# Reading an Interface Swap by Swap: A Minibinder on Histidinol-Phosphate Transaminase

The target is bacterial histidinol-phosphate transaminase, shown here as a sequence that may be one domain of it.

Target sequence: MGGAAAFEDREHFETTRNKVIESREVLVEQLQGKGFEVLPSAANFIFARHPQHDAAALAAKLREQGVIVRHFKQQRIAQFLRISIGTPEQHQALLEGLSDI

Starting minibinder: SIKKKIYSKLKSVKDEGKRKEYLKIASRTFSKIPEEEYGAAEVAFNILEETGDAEAAEAILEIIIKENQ

Predicted starting complex, target first:
């Protein structure tokens, strides 16, 4: 089952418009499409967790690919990643690091 | 103590309106969670102080509160 059609449609109008509108909104939508729970935020970062993937393991995998995200030691929030909002290129690198989800 | 550190930091917020708001959030939070969760709450209050993003900070605090019920 191909669940990535919207992301893979490079000619699709939405990719161009998202680049103009809000890189955070695009990133949040892509993470939600991969099954992440994303907390509301107006700051330069977001908090996201995935019910089927361990945050520390994701952070370590992403770090090996040059993508730095933070996670927490405190048990109640340990599965949340803190992801800085950056450039579209940085967001693409993050999403590529999560391509097997 | 973590609670005293949080209050000390929030009391030093220069904007009076924000300072009052943050102290109210802290008081309500500490009334709803056990002491062992204060370290997790500190994460949210650091976010609040660093960014002023009460929505993000309260979302984290809500997770902590709900997971203790």
């Amino acid at each position: 089952m191909g669940g990535a059609a919207a992301f893979e449609d490079r000619e699709h109008f939405e990719t161009t418009r998202n680049k103009v509108i809000e890189s955070r909104e695009v990133l949040v939508e892509q993470l939600q499409g991969k099954g992440f729970e994303v907390l509301p935020s107006a700051a330069n970062f977001i908090f996201a967790r995935h019910p089927q993937h361990d945050a520390a393991a994701l952070a370590a995998k992403l770090r090996e690919q040059g993508v730095i995200v933070r996670h927490f030691k405190q048990q109640r929030i340990a599965q949340f990643l803190r992801i800085s909002i950056g450039t579209p290129e940085q967001h693409q690198a993050l999403l590529e690091g999560l391509s097997d989800i | 103590s973590i609670k005293k550190k949080i209050y000390s930091k929030l009391k030093s917020v220069k904007d009076e309106g924000k300072r009052k708001e943050y102290l109210k959030i802290a008081s309500r939070t500490f009334s709803k969670i056990p002491e062992e969760e204060y370290g997790a709450a500190e994460v949210a209050f650091n976010i609040l102080e660093e960014t002023g993003d009460a929505e993000a900070a309260e979302a984290i605090l809500e997770i902590i509160i709900k997971e203790n019920q």

No laboratory measurements lie behind this account; the structures and the binding effects are all computational predictions.

## 1. Mutant A56Q

Ala56 sits on helix 4 of the binder, where its small side chain packs against the target's Ser41. The swap A56Q puts a longer, polar side chain in its place. It is plainly favored by the calculation and becomes the running best. In the model, Gln56 hydrogen-bonds to Ser41 and to the backbone of the target's Phe45, and packs on both residues. The binder's Asp53 gives up its own hydrogen bond to Ser41. A likely reason for the gain is that glutamine offers both reach and polarity where alanine has neither.

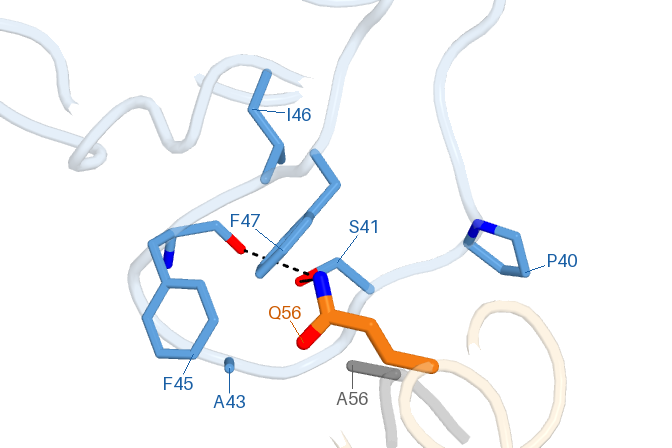
Close-up of A56Q, with the old side chain in gray, the new one in orange and the target's residues, including Ser41 and Phe45, in blue. Throughout, dashed lines are the polar contacts of just the one model drawn; the discussion ignores those that don't recur across predictions.

## 2. Mutant E37V, E67Y, N68S

Three swaps arrive together. Glu37, in a binder loop, packs on the target's Arg76 and forms a salt bridge with it. Glu67, on helix 4, bridges to the target's Arg49 and also packs on Arg76, while its neighbor Asn68 only grazes Arg76. The calculation strongly disfavors the trio, and the running best stays as it was. The model finds no trustworthy placement of this mutant on the target, so there are no new contacts to read. Two acids that face arginines are lost at once, which may well matter, but the three swaps can't be told apart here.

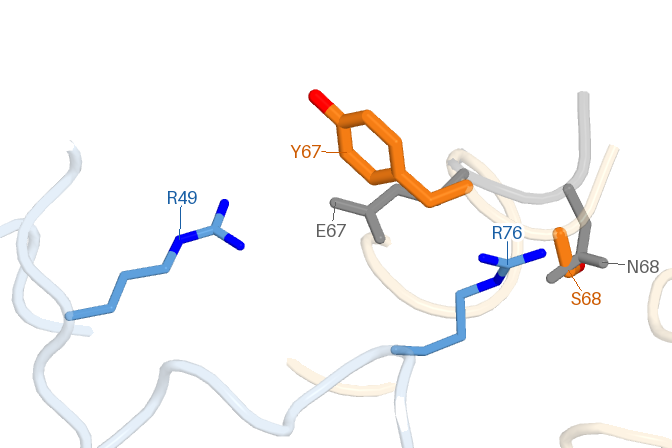
Close-up of E67Y and N68S, laid onto the earlier design's pose, with the target's Arg49 and Arg76.

## 3. Mutant E37D

Glu37 is changed again, this time alone and to the other acidic residue. E37D keeps the negative charge that faces the target's Arg76 but shortens the side chain. The swap is strongly favored by the calculation, and Asp37 joins the running best. Asp37 still packs on Arg76 and still forms the salt bridge; elsewhere, Gln56 loses its hydrogen bond to the backbone of Phe45. The listed contacts therefore don't explain the size of the gain. Perhaps the shorter acid simply fits this loop better.

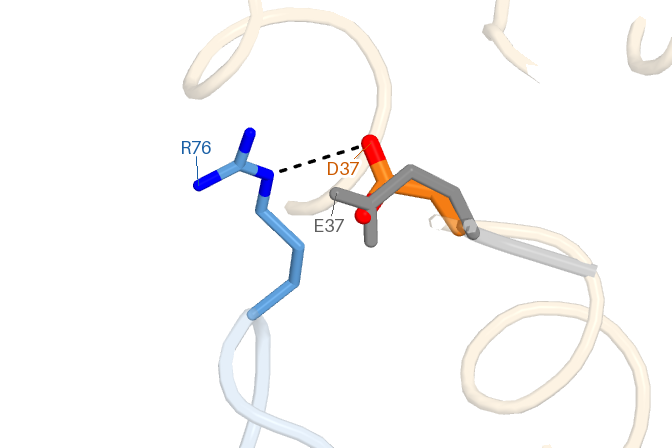
Close-up of E37D beside the target's Arg76.

## 4. Mutant S8E, I33F, D37G

Ser8 on helix 1 and Ile33 in a loop both lie away from the target. Asp37 is the contact residue of the three, holding Arg76 through packing and a salt bridge. D37G removes that side chain altogether, while S8E adds a charge and I33F an aromatic ring. Together they are strongly disfavored by the calculation, so the running best is unchanged. The mutant has no reliable modelled pose. Losing the acid opposite Arg76 is a natural suspect, though this mutant doesn't isolate it.

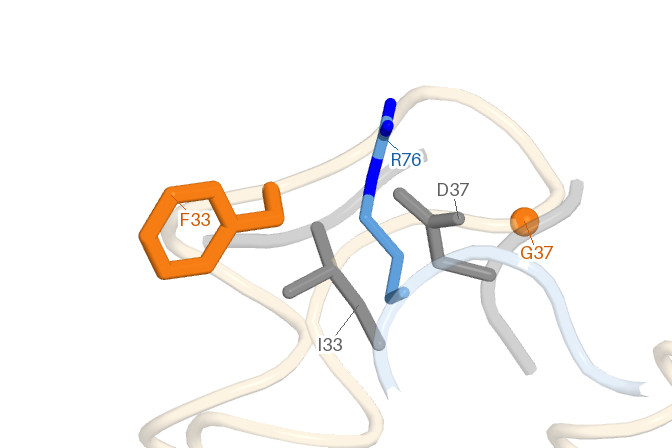
Close-up of D37G and I33F, laid onto the earlier design's pose, with the target's Arg76.

## 5. Mutant A40N, D53N, E67L

Ala40, on helix 3, packs on the target's Gln74 and Ile77. Asp53, in a loop, hydrogen-bonds to the backbone of Ala42 and Ala43 and packs on Ala42. Glu67 holds its salt bridge with Arg49. The three swaps make the first residue larger and polar and strip the charge from the other two. This combination, too, is strongly disfavored by the calculation, and the running best stands. Again the binder can't be placed with confidence. Bulk at 40 and lost charge at 53 and 67 are all possible causes, and nothing here separates them.

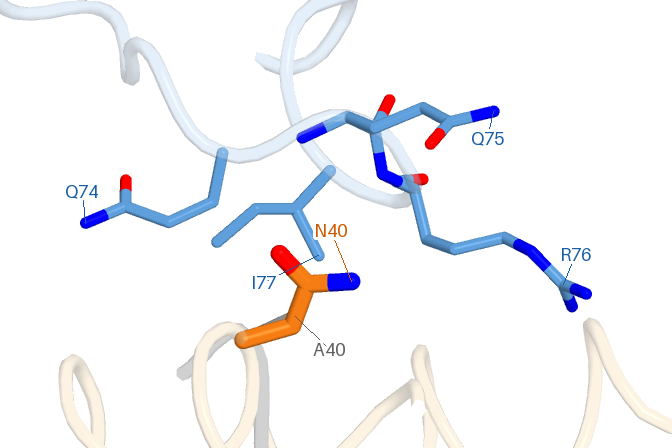
Close-up of A40N, with the target's Gln74, Gln75, Arg76 and Ile77.

## 6. Mutant A40K

Now Ala40 changes alone, from a small side chain against Gln74 and Ile77 to a long, positively charged one. A40K is strongly disfavored by the calculation and is not kept. No dependable pose emerges, so the fate of the contacts is unknown. The likely reason is that lysine is too large, or wrongly charged, for a spot beside a hydrophobic isoleucine and close to the target's Arg76.

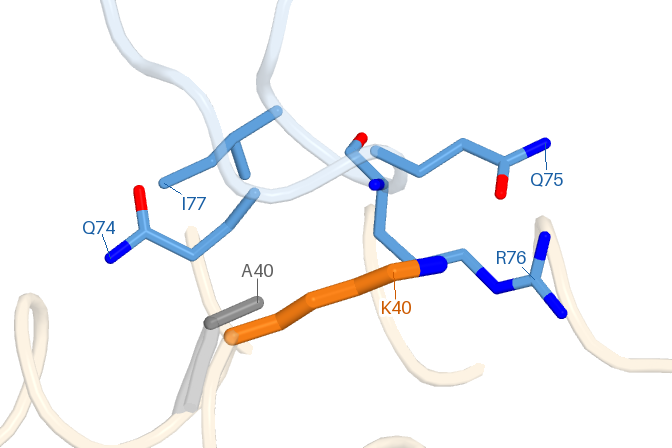
Close-up of A40K, laid onto the earlier design's pose, with the target's Gln74, Gln75, Arg76 and Ile77.

## 7. Mutant D37N

Asp37 packs on Arg76 and forms a salt bridge with it. D37N is a narrow test: asparagine is nearly the same size and shape as aspartate but carries no charge. The swap is strongly disfavored by the calculation, leaving the running best in place. Asn37 still packs on Arg76, but the salt bridge is gone. Since size barely changes, the missing negative charge is the likely cause.

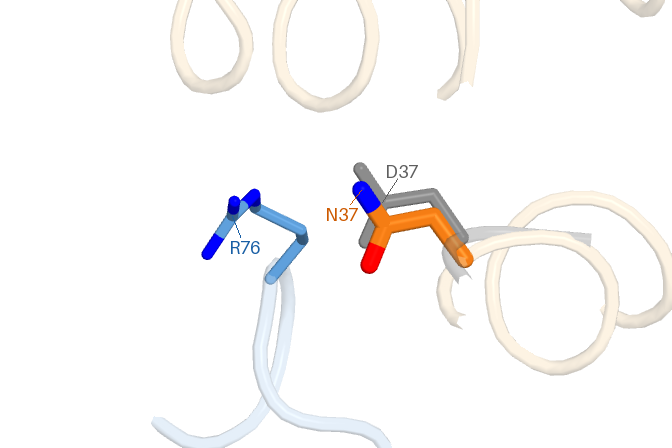
Close-up of D37N beside the target's Arg76.

## 8. Mutant S27D

Ser27 lies on helix 2 of the binder and makes no lasting contact with the target. S27D gives it a negative charge. The calculation neither favors nor disfavors the swap to any clear degree, and the running best keeps its serine. Asp27 doesn't reach the target either, which fits the flat result.

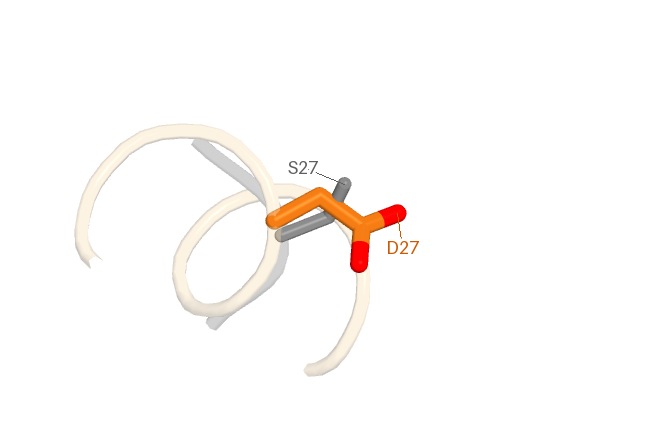
Close-up of S27D, where no target residue is close enough to be drawn.

## 9. Mutant E36M, A40V, E55S

Glu36, in the loop beside Asp37, makes only marginal contact with Arg76. Ala40 packs on Gln74 and Ile77, and Glu55, on helix 4, packs on the target's Pro40. The swaps are E36M, A40V and E55S. As a group they are strongly disfavored by the calculation, and none is kept.

This time the pose can be read. Val40 keeps both of its neighbors and Met36 touches Arg76 as lightly as before, but Ser55 all but loses Pro40. Farther along, Glu67 trades its salt bridge with Arg49 for one with Arg76, Asn68 loses a hydrogen bond to Arg76, and Ile64 no longer packs on Ile77. The shorter Ser55 may explain the weakened contact with Pro40, but the overall penalty can't be pinned on one swap.

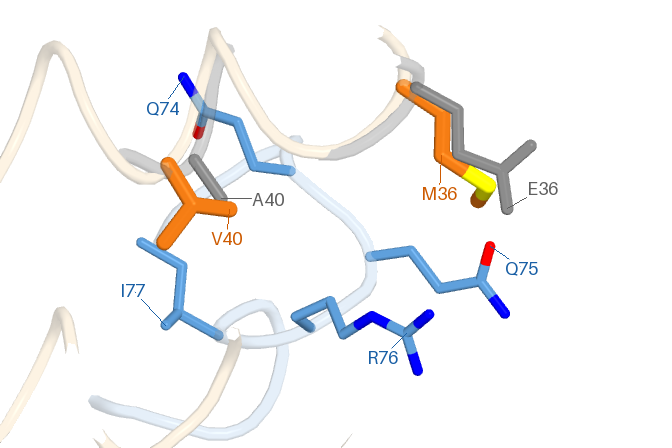
Close-up of A40V and E36M, with the target's Gln74, Gln75, Arg76 and Ile77.

## 10. Mutant K5E, E21K, T29S

All three positions lie off the interface: Lys5 on helix 1, and Glu21 and Thr29 on helix 2. K5E and E21K reverse charges, while T29S trims a methyl group. The set is plainly favored by the calculation, and all three swaps enter the running best. None of the new residues meets the target, and the one listed change is a loss, Ile64's packing on Ile77. The contacts leave the gain unexplained; an effect on the binder itself is possible but not shown.

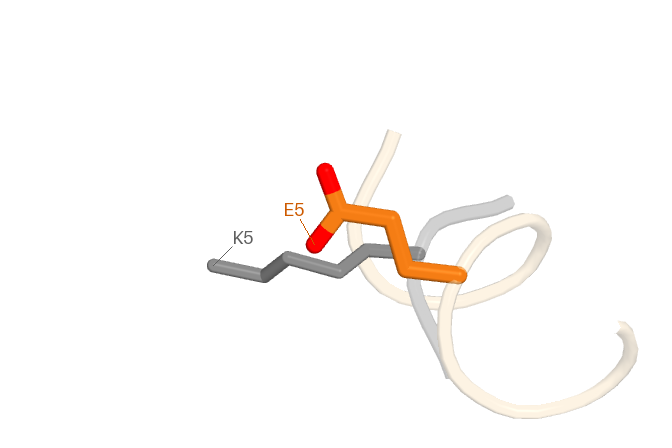
Close-up of K5E, where no target residue is close enough to be drawn.

## 11. Mutant D37L, D53H, E55D

Three acidic positions change. Asp37 pairs with Arg76, Asp53 hydrogen-bonds to the backbone of Ala42 and Ala43, and Glu55 packs on Pro40. D37L and D53H remove acids, whereas E55D only shortens one. The calculation strongly disfavors the mutant, and the running best holds. Its pose is too uncertain to interpret. The loss of charge at 37 is in keeping with the result for D37N, but the shares of the other two swaps remain unknown.

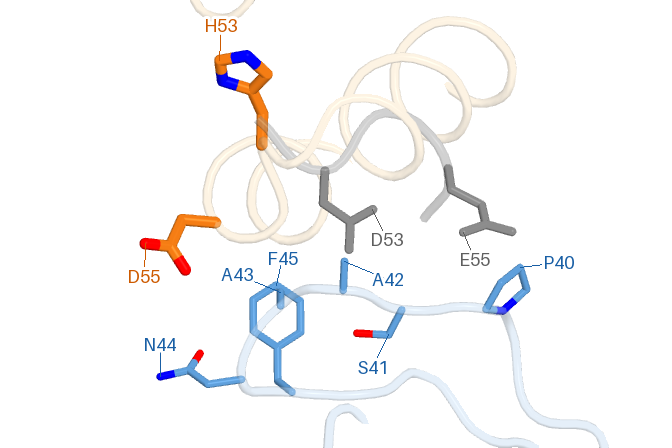
Close-up of D53H and E55D, laid onto the earlier design's pose, with target residues Pro40 to Phe45.

## 12. Mutant D37G

D37G appears earlier in company and is now tried alone. It takes away the whole side chain that packs on Arg76 and forms the salt bridge. On its own the swap is strongly disfavored by the calculation, so Asp37 stays. No credible pose is found. Glycine offers neither charge nor a side chain to pack, which likely leaves Arg76 without its partner here.

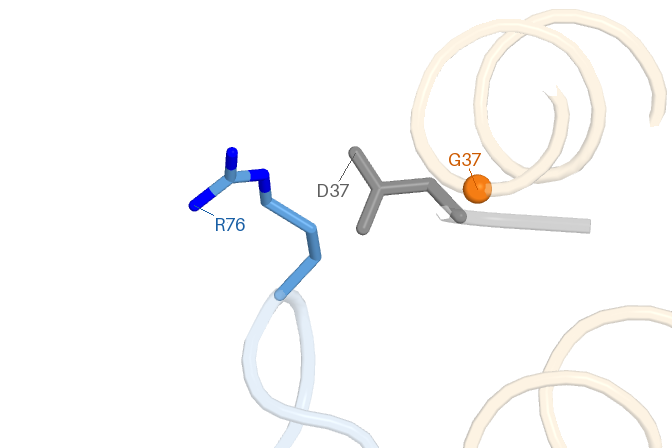
Close-up of D37G, laid onto the earlier design's pose, with the target's Arg76.

## 13. Mutant E67R

Glu67, near the end of helix 4, forms a salt bridge with the target's Arg49. E67R reverses its charge. The swap is strongly disfavored by the calculation, and Glu67 remains. Arg67 packs on Arg76, placing two positive charges close together, and the bridge to Arg49 is lost. Elsewhere, Gln56 gains packing on Phe47 while Val43 loses it. Repulsion between like charges is the likely reason.

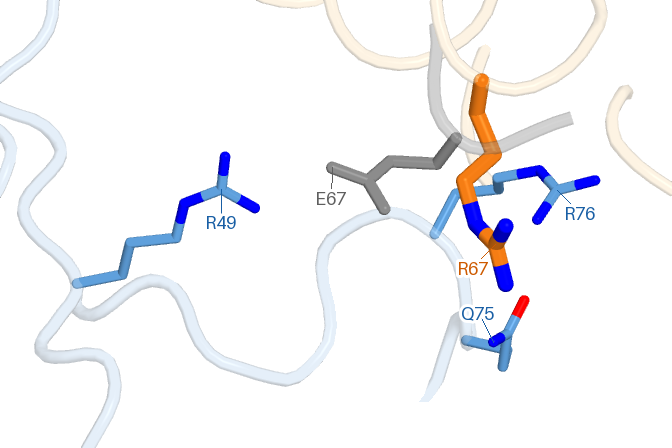
Close-up of E67R, with the target's Arg49, Gln75 and Arg76.

## 14. Mutant D37S

Asp37, with its packing and salt bridge to Arg76, is replaced by serine, which is small and polar but uncharged. D37S is strongly disfavored by the calculation and is set aside. The model gives no firm placement. As with asparagine, polarity without negative charge appears not to be enough opposite Arg76.

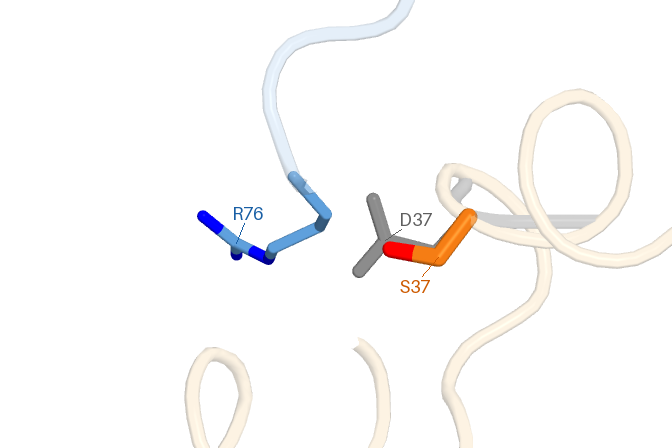
Close-up of D37S, laid onto the earlier design's pose, with the target's Arg76.

## 15. Mutant T51A, I60V, E67D

Thr51 on helix 3 packs on the target's Phe45, Ile60 on helix 4 packs on Phe47, and Glu67 bridges to Arg49. Each swap is conservative, and each shortens a side chain. Even so, the three together are strongly disfavored by the calculation, and the running best is untouched. No pose can be trusted. Lost reach or lost hydrophobic surface could be responsible, but the mutant doesn't say at which position.

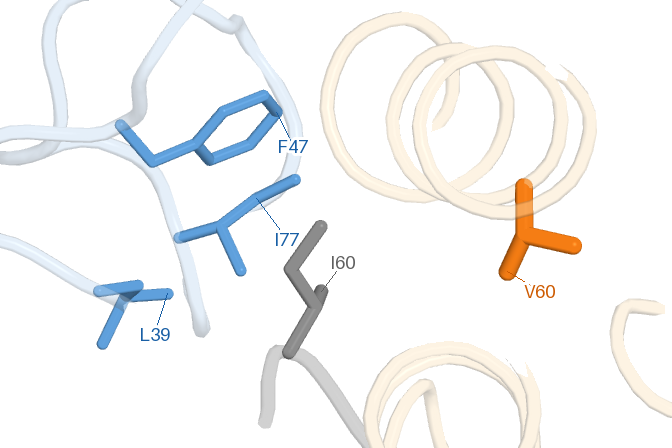
Close-up of I60V, laid onto the earlier design's pose, with the target's Leu39, Phe47 and Ile77.

## 16. Mutant E67I

Glu67 is again changed alone, this time from an acid bridging to Arg49 to a hydrophobic residue. E67I is strongly disfavored by the calculation, and the acid is retained. Ile67 packs on Arg76 but can't form a salt bridge with Arg49. Nearby, Ile63 loses Leu39 and Asn68 loses its hydrogen bond to Arg76. Isoleucine has no charge to offer the arginines, which probably accounts for much of the penalty.

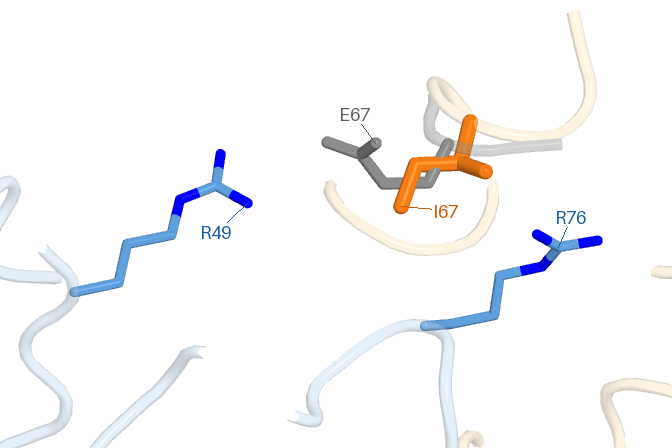
Close-up of E67I, with the target's Arg49 and Arg76.

## 17. Mutant Q56A

Q56A restores the starting residue in the improved background. Gln56 now packs on the target's Ser41 and Phe45. The reversal is strongly disfavored by the calculation, so Gln56 stays. Ala56 touches only Ser41, and Val43 loses Phe47. There are gains as well: Asp53 hydrogen-bonds to Ser41 and packs on Ala43, and the backbone of Glu67 hydrogen-bonds to Arg76. These evidently don't compensate in the prediction, perhaps because alanine is too short to cover Phe45.

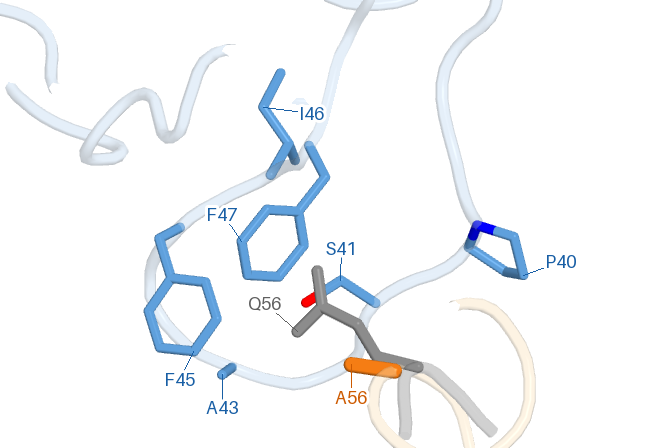
Close-up of Q56A, with target residues including Ser41, Phe45 and Phe47.

## 18. Mutant S8E, E35D, Q56A

Q56A returns with two swaps away from the interface, S8E on helix 1 and E35D in a loop. Gln56 is the only one of the three old residues that packs on the target, against Ser41 and Phe45. The combination is strongly disfavored by the calculation and is not kept. It yields no reliable pose. Q56A alone already carries a large predicted penalty, so the effects of S8E and E35D stay hidden.

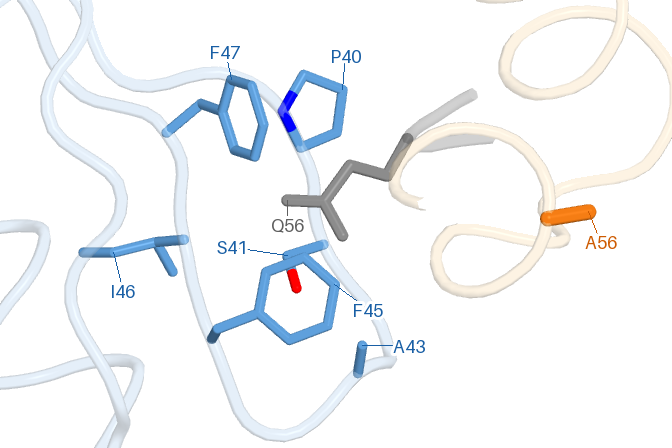
Close-up of Q56A, laid onto the earlier design's pose, with target residues including Ser41, Phe45 and Phe47.

## The overall best

The best design is the one reached with K5E, E21K and T29S, which also carries A56Q and E37D. It is strongly favored by the calculation over the starting minibinder.

Final design: SIKKEIYSKLKSVKDEGKRKKYLKIASRSFSKIPEEDYGAAEVAFNILEETGDAEQAEAILEIIIKENQ

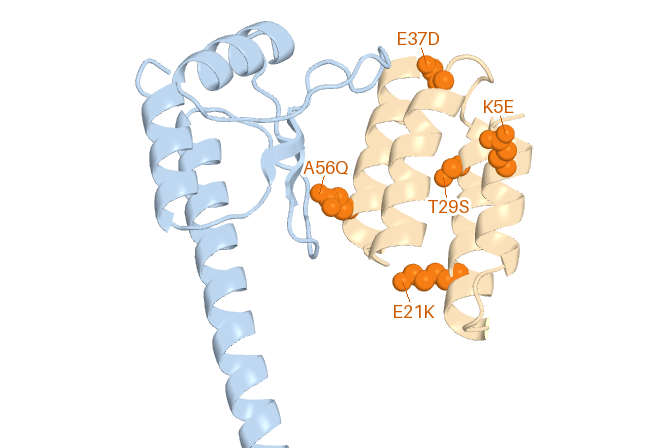
The whole final complex, with the target in pale blue, the binder in pale orange and the side chains that differ from the start as orange spheres.

## What this target wants from a binder

The predictions favor a binder that answers the target's arginines with acids. Position 37, facing Arg76, is the clearest case: aspartate is preferred to glutamate, and asparagine, serine and glycine each fail alone in the calculation. Valine and leucine fare badly there too, though only in company. Position 67 favors glutamate, close to Arg49 and Arg76. Arginine and isoleucine are each disfavored alone, while tyrosine, leucine and aspartate were tried only within groups.

Between these charged points runs a largely hydrophobic surface. Val43, Ile47, Thr51, Ala59, Ile60, Ile63 and Ile64 of the binder cover target residues such as Leu39, Pro40, Phe45, Phe47, Phe72, Ile77 and Phe80. Keeping them is sensible, but few were tested, and none alone. Position 40 favors small alanine: lysine is disfavored alone, and asparagine and valine in groups. Position 56 favors glutamine, whose length and polarity suit Ser41 and Phe45 better than alanine does.

Asp53 and Glu55, beside Ala42, Ala43 and Pro40, are best left alone, although their swaps were never isolated. Away from the interface, the predictions tolerate change at 27 and favor the joint swaps at 5, 21 and 29, for reasons the contacts don't reveal. Above all, avoid removing an acid that faces an arginine, or placing a positive charge there.